Interviewer: How can a small helical protein hold a surface made of loops, where greasy side chains lie among polar groups that need hydrogen-bond partners? That is the problem on bacterial pseudoazurin.

The target sequence: MKKYLTKTLFLVVCAFSVVSHAAEHTVKMLNSGKNGSMVFEPAVLKVSVGDTVKFEATDGGHNSASIPGLIPAGAKAWQGNLNQDIAVKFDKEGVYVYQCTPHVVLAMVGVVVVGDATNLEEIKQSSAQLQKSFVMNQDRLGTYLATLK

The starting 63-residue binder: MNFEEKLKLLIEEFPDFSGEVKIVMRLAKELLEEGSSKEEAEEKAEKVLDKMLELYEEMKKKQ

Backbone model:
């Protein structure tokens, strides 16, 4: 008599709770980088809703501050201190243009895209006056925004 | 005091601004190459420098 072993397949369904962890990104504030003098690096940064960006005071004399009217409607503005790191949490989807306040005239600006670039055309239009105010690197911000779709 | 003398004194007083001074000297040189007079180029470069210094000092006071 052959013994038939009934293999009871015990399917252990591990219900892994996928805890979505927000990521932290770093942007360096530099006297000189890939895109020239007075730059944020990376200059264009794509993140997810809920992510944090740390603007790192790598070189002296810089801050990170959102530019009024160049962030999504209802988004939280920020203004970092000179020579200090600032971490900014992004809860609102869209395109954000920001600056180093004393060096904005030199086009020391950067772009954060949170999720989809939902306000991109508005930002392109609204930034036109700012871009005209740059005394150097006048095409820089336009070039950054042109990398977005 | 002429523009170059002002820049030398600024670097002596604020050595951390040597980068900004170099940038505005480059701006003045580019304006000359584009056809501005020396006076116009230096006046514009000086206004840019003064604005950056004003913003820097204003922010330092608030920190």
């Amino acid at each position: 008599m052959k013994k038939y072993l009934t293999k009871t397949l015990f399917l252990v369904v591990c219900a892994f709770s996928v805890v979505s962890h927000a990521a932290e990104h770093t942007v360096k504030m530099l006297n000189s980088g890939k895109n020239g003098s007075m730059v944020f690096e990376p200059a264009v940064l794509k993140v997810s809703v809920g992510d944090t960006v740390k603007f790192e005071a790598t070189d002296g004399g810089h801050n990170s501050a959102s530019i009024p009217g160049l962030i999504p409607a209802g988004a939280k503005a920020w203004q970092g201190n000179l020579n200090q790191d600032i971490a900014v949490k992004f809860d609102k989807e869209g395109v954000y243009v920001y600056q180093c306040t004393p060096h904005v005239v030199l086009a020391m600006v950067g772009v954060v895209v949170v999720g989809d670039a939902t306000n991109l055309e508005e930002i392109k239009q609204s930034s036109a006056q700012l871009q005209k105010s740059f005394v150097m690197n006048q095409d820089r911000l336009g070039t950054y925004l042109a990398t977005l779709k | 005091m002429n523009f170059e003398e002002k820049l030398k004194l600024l670097i002596e007083e604020f050595p951390d601004f040597s980068g900004e001074v170099k940038i505005v000297m480059r701006l003045a040189k580019e304006l000359l190459e584009e056809g501005s007079s020396k006076e116009e180029a230096e006046e514009k470069a000086e206004k840019v420098l003064d604005k950056m210094l004003e913003l820097y000092e204003e922010m330092k006071k608030k920190q």

Designer: All structures and binding outcomes here are computational estimates, with nothing measured. At the start, the binder lays its second and third helices and its tail against those loops.

Interviewer: Would you keep or drop the binder mutant I23Y with V48F?

Designer: Drop it; predicted binding suffers badly. I23 on helix 2 rests against target M38 and L106, and V48 on helix 3 against target V135. The mutant has no reliable pose, perhaps because one or both rings lack room.

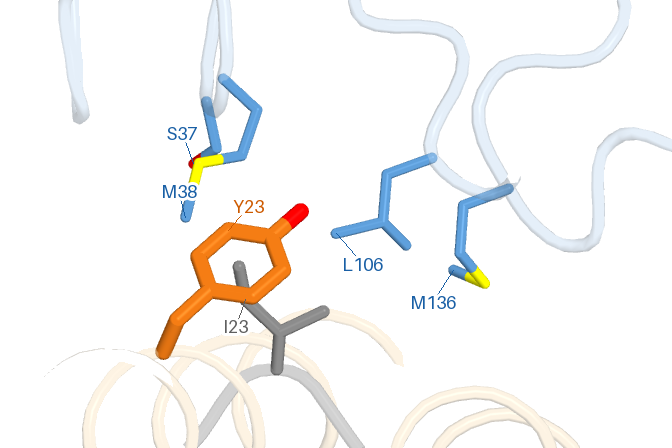
I23Y near target S37, M38, L106 and M136, with the old side chain gray, the new orange and target residues blue. These views use one predicted model apiece and draw its polar contacts as dashes; the description keeps to bonds found in a majority of the models.

Interviewer: What consequence does E20R have?

Designer: Predicted binding becomes much weaker. E20 on helix 2 touches target M38 and hydrogen-bonds to target H103. Arginine lengthens the side chain and reverses its charge, and no convincing pose emerges.

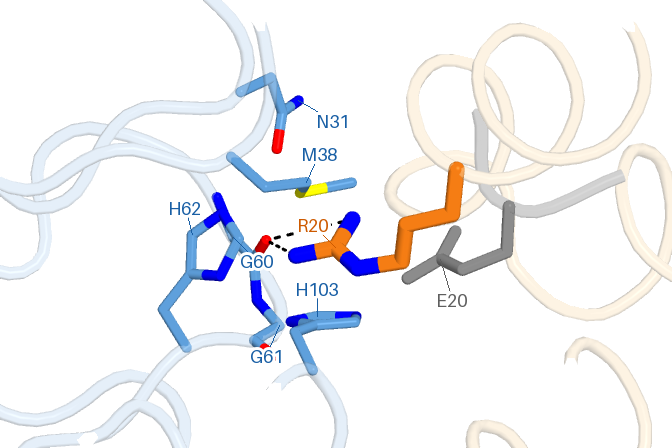
E20R near target M38, G60 and H103.

Interviewer: Judge K60Q with Q63V: does binding drop?

Designer: Yes, it is predicted to drop. K60 on helix 3 touches target L82, while Q63 in the tail meets target N81 and hydrogen-bonds to the L82 backbone. Neither replacement keeps a steady contact, and a new bond from binder Y56 to the backbone of target G61 apparently cannot compensate.

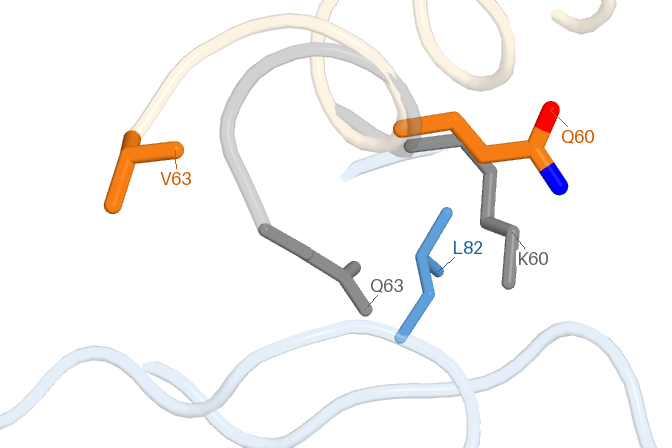
K60Q and Q63V near target L82, with the old binder laid onto the new pose.

Interviewer: Does E20Y with E30V outperform the starting design?

Designer: No, it is predicted to do far worse. Y20 loses target M38 and H103. Further along helix 2, position 30 goes from grazing target M136 to resting on target N31, and the binder sits differently.

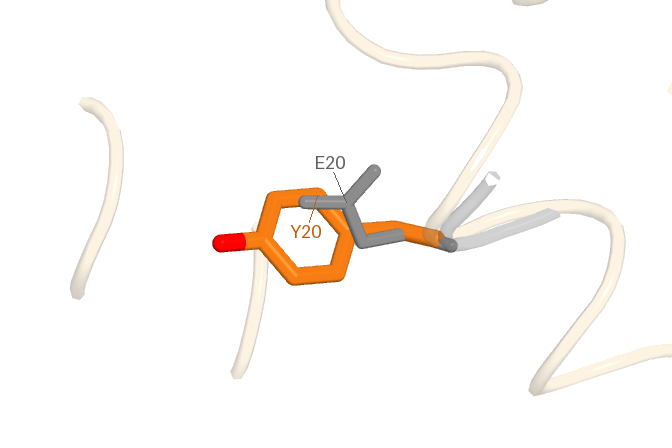
E20Y, with the old binder laid onto the new pose and no target residue close enough to draw.

Interviewer: Keep or drop G19P?

Designer: Keep it; predicted binding improves, making this the best design so far. G19 on helix 2 has no steady partner, whereas proline meets target N31, and binder I23 gains target M136. Proline adds a small packing surface and restricts the backbone, and either could help.

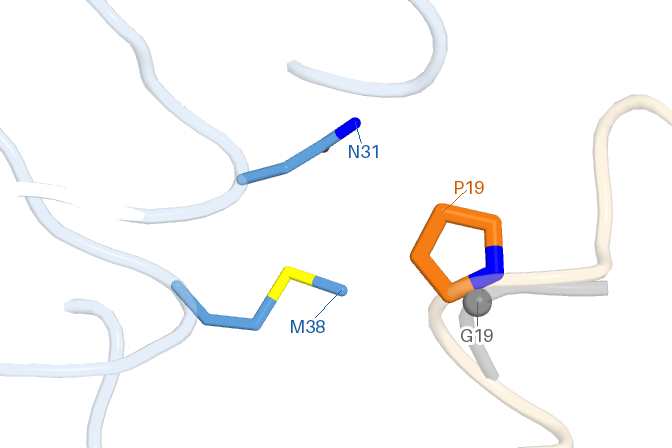
G19P near target N31 and M38.

Interviewer: What does adding L27Y and M59F do?

Designer: Predicted binding weakens. Position 27 on helix 2 touches target M136 either way. On helix 3, F59 keeps target N63 and L82 but trades T101 and P102 for Q79 and N81. Binder R26, M52 and K60 also lose contacts, suggesting that added bulk disturbs the wider fit.

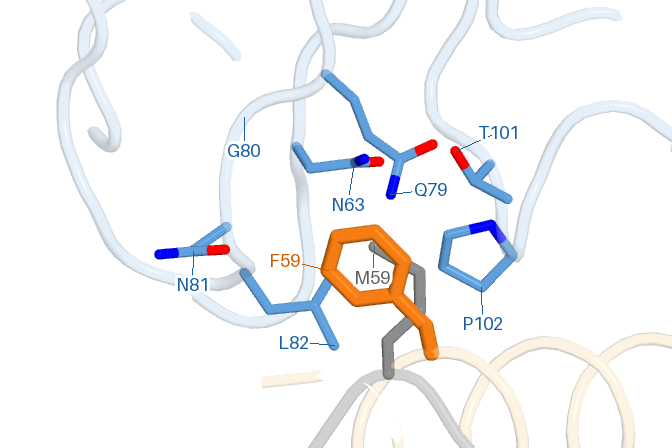
M59F among target N63, Q79, N81, L82, T101 and P102.

Interviewer: Does binding drop with E20R and L27M?

Designer: Yes, predicted binding drops steeply. Yet R20 retains target M38 and the H103 hydrogen bond, adding another to the backbone of target G60, and M27 still meets target M136. Binder R26 and K60 lose their partners, but the contacts hardly explain so large a fall.

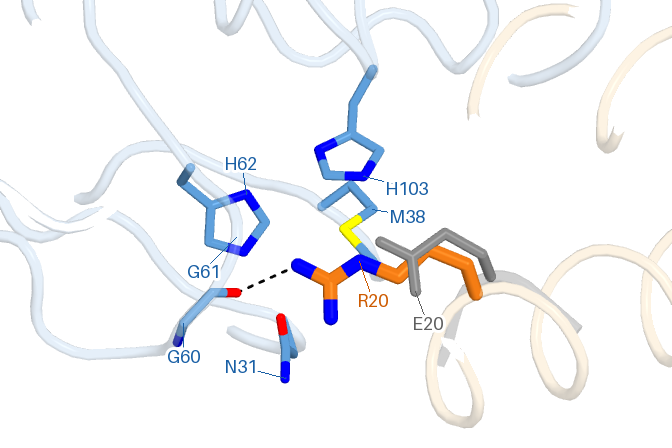
E20R beside target M38, G60 and H103.

Interviewer: Does E20L with M52Q beat the best design so far?

Designer: No, its predicted binding is far poorer, with no dependable pose. Leucine cannot make E20's hydrogen bond to target H103, and glutamine puts a polar amide where M52 on helix 3 meets the greasy target V105 and L106. Either could be costly.

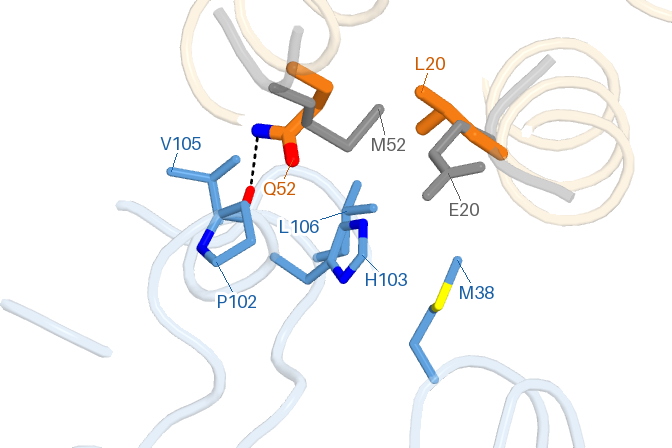
E20L and M52Q near target M38, H103, V105 and L106.

Interviewer: Would you keep E20S with L32M?

Designer: Yes; predicted binding improves, so both join G19P. S20 gives up target M38 but still hydrogen-bonds to H103. Binder D16 on helix 2 now lies against target G60 and G61 and hydrogen-bonds to N83. Position 32, also on helix 2, has no steady contact before or after. The shorter serine may let the helix settle closer, though neither mutation is tested alone.

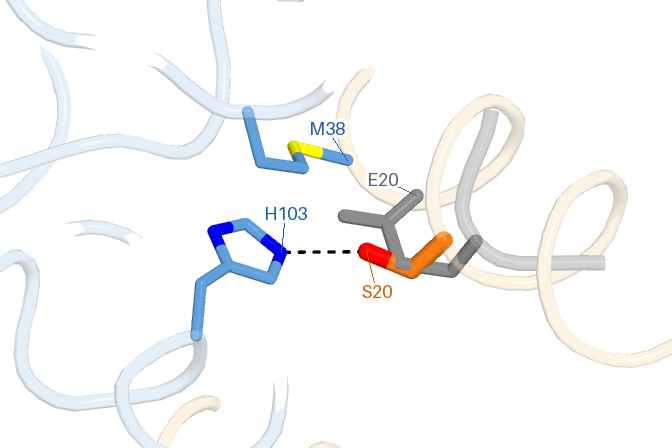
E20S near target M38 and H103.

Interviewer: What follows from D16Y with P19G?

Designer: Predicted binding becomes much weaker. Y16 touches target G60 and N83 but loses G61 and the hydrogen bond, while G19 only brushes target N31 and M38. Both changes plausibly loosen this end of helix 2.

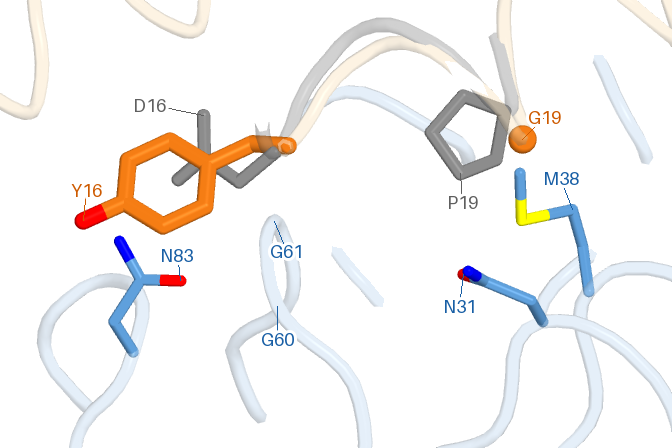
D16Y and P19G near target N31, M38, G60, G61 and N83.

Interviewer: Judge L27Y with M59I: does binding fall?

Designer: No, it holds about steady in the prediction, and neither mutation is carried forward. L27 now only grazes target M136, whereas Y27 rests on both V135 and M136. I59 keeps target L82 and T101 but loses N63. The gains and losses may cancel, or may both matter little.

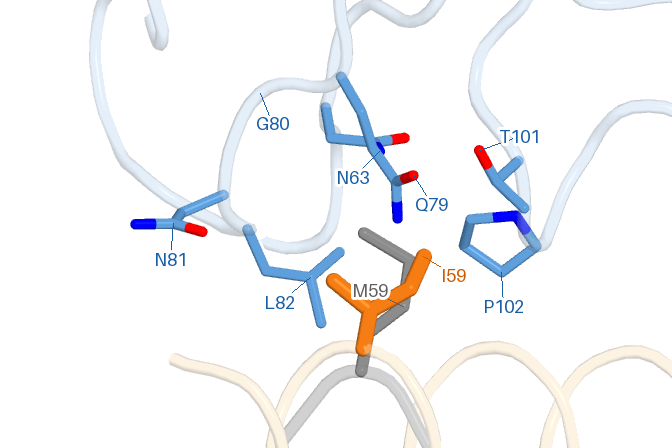
M59I near target N63, L82 and T101.

Interviewer: Does Q63I outperform the best design so far?

Designer: No, it is predicted to underperform. Isoleucine still touches target N81 but loses L82, including the hydrogen bond to its backbone. This single mutation suggests that glutamine's amide helps secure the tail.

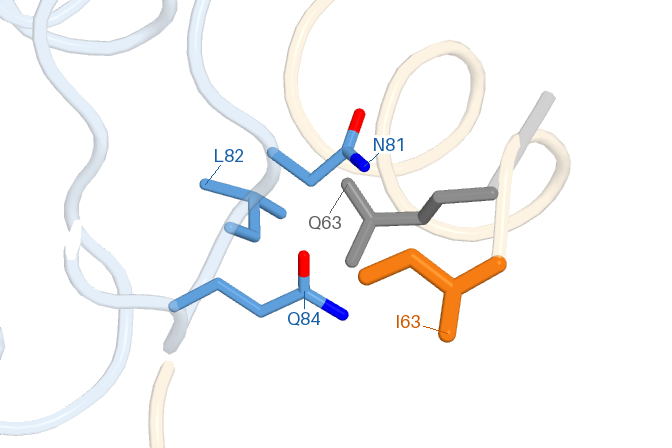
Q63I near target N81, L82 and Q84.

Interviewer: Keep or drop D16N?

Designer: Drop it; predicted binding suffers. Asparagine keeps target G60 but loses G61 and the bond to N83, and binder K60 leaves target L82. The two side chains are similar in size, so aspartate's charged carboxylate is probably the better partner for the target's amide.

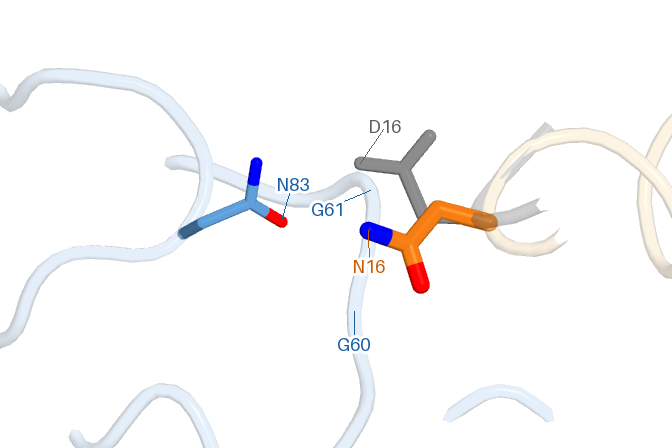
D16N near target G60, G61 and N83.

Interviewer: What consequence do S36L and L55K have?

Designer: Predicted binding becomes stronger, and both are kept. Position 36, in a binder loop, has no steady target contact either way. K55 on helix 3 touches target T101 and P102 as leucine does, and binder M52 gains target H103. Lysine can pack with its hydrocarbon stem while its charge stays in water, but the contacts don't reveal which mutation helps.

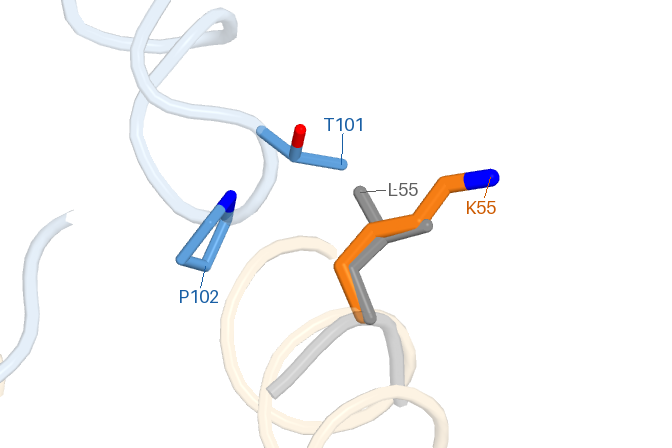
L55K near target T101 and P102.

Interviewer: Does binding drop with K51A and M59F?

Designer: Yes, the predicted drop is large. A51 on helix 3 settles against target V105, which lysine only skims, and F59 adds target Q79 and N81. However, binder D16 shifts to target L82, losing G60, G61 and its bond to N83. The new packing seems to come at the expense of that anchor.

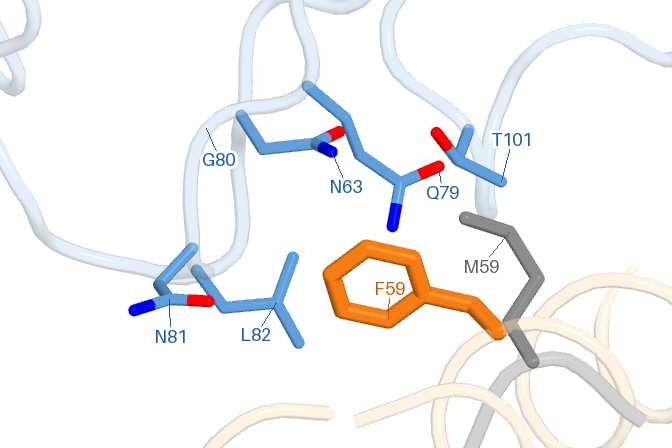
M59F near target N63, Q79, N81, L82 and T101, with the old binder laid onto the new pose.

Interviewer: Does I23M with Y56M beat the best design so far?

Designer: No, it is predicted to fall far short. M23 adds target S37, and M56 on helix 3 keeps target L82 and adds P102. Meanwhile binder D16, M52 and K60 lose target G61, H103 and L82, respectively. Flexible methionines may position the helices less precisely than a branched chain and a ring.

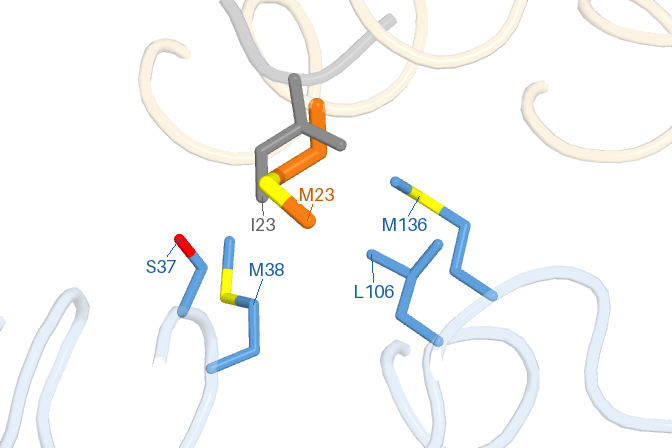
I23M near target S37, M38, L106 and M136.

Interviewer: Would you keep or drop M52V?

Designer: Drop it; predicted binding weakens. Methionine spans target P102, H103, V105 and L106, while valine meets only P102 and L106. Both are hydrophobic, so reach probably makes the difference.

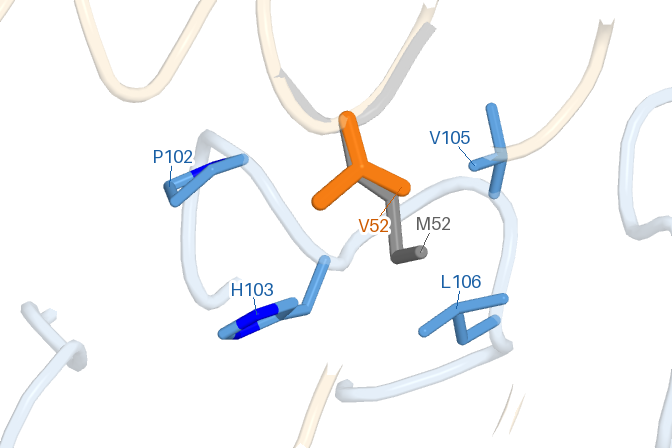
M52V near target P102, H103, V105 and L106.

Interviewer: What effect do P19I and V48I have?

Designer: Predicted binding is essentially unchanged, and neither is adopted. I19 keeps target N31 and adds M38, I48 still meets target V135, and binder M52 loses target H103. At least in this pairing, proline seems replaceable.

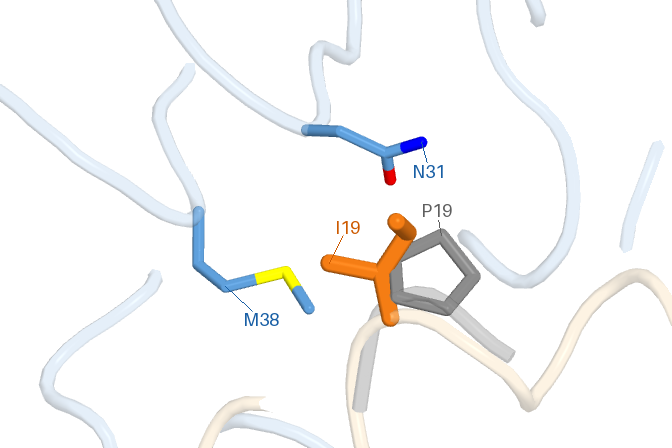
P19I near target N31 and M38.

Interviewer: Which design is best overall?

Designer: The one carrying G19P, E20S, L32M, S36L and L55K. It is predicted to bind far better than the start, with a confidently modelled interface.

Its sequence: MNFEEKLKLLIEEFPDFSPSVKIVMRLAKELMEEGLSKEEAEEKAEKVLDKMLEKYEEMKKKQ

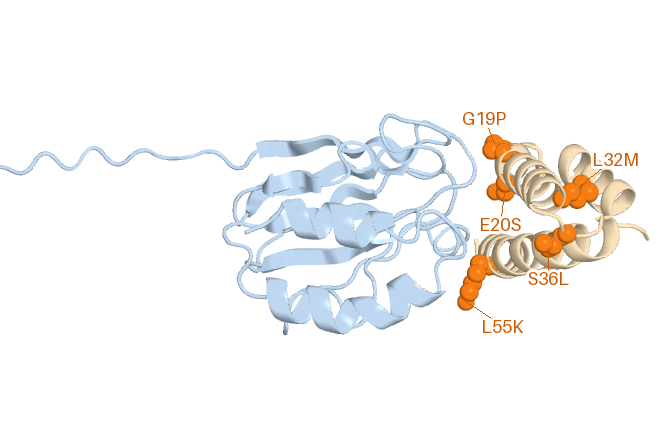
The final complex, with the target pale blue, the binder pale orange and side chains that differ from the start as orange spheres.

Interviewer: So what does this target want from a binder?

Designer: The predictions favor hydrophobic packing held in place by well-positioned hydrogen bonds. For packing, branched I23 meets target M38, L106 and M136, V48 meets target V135, and long M52 spans target P102, H103, V105 and L106. Binder K55 lies against target T101 and P102, while binder Y56, M59 and K60 gather around target L82.

For hydrogen bonds, they favor aspartate at binder position 16 for target N83, a small serine at 20 for target H103, and glutamine at 63 for the backbone of target L82. At binder position 19, they prefer proline, or possibly isoleucine, against target N31.

They argue against shortening binder M52 or replacing D16 or Q63, and against arginine at 20. Mutants with tyrosine or leucine at 20, bulkier residues at 23 or phenylalanine at 59 also fare poorly, though each carries a second mutation. Above all, they disfavor extra contacts that displace the existing anchors.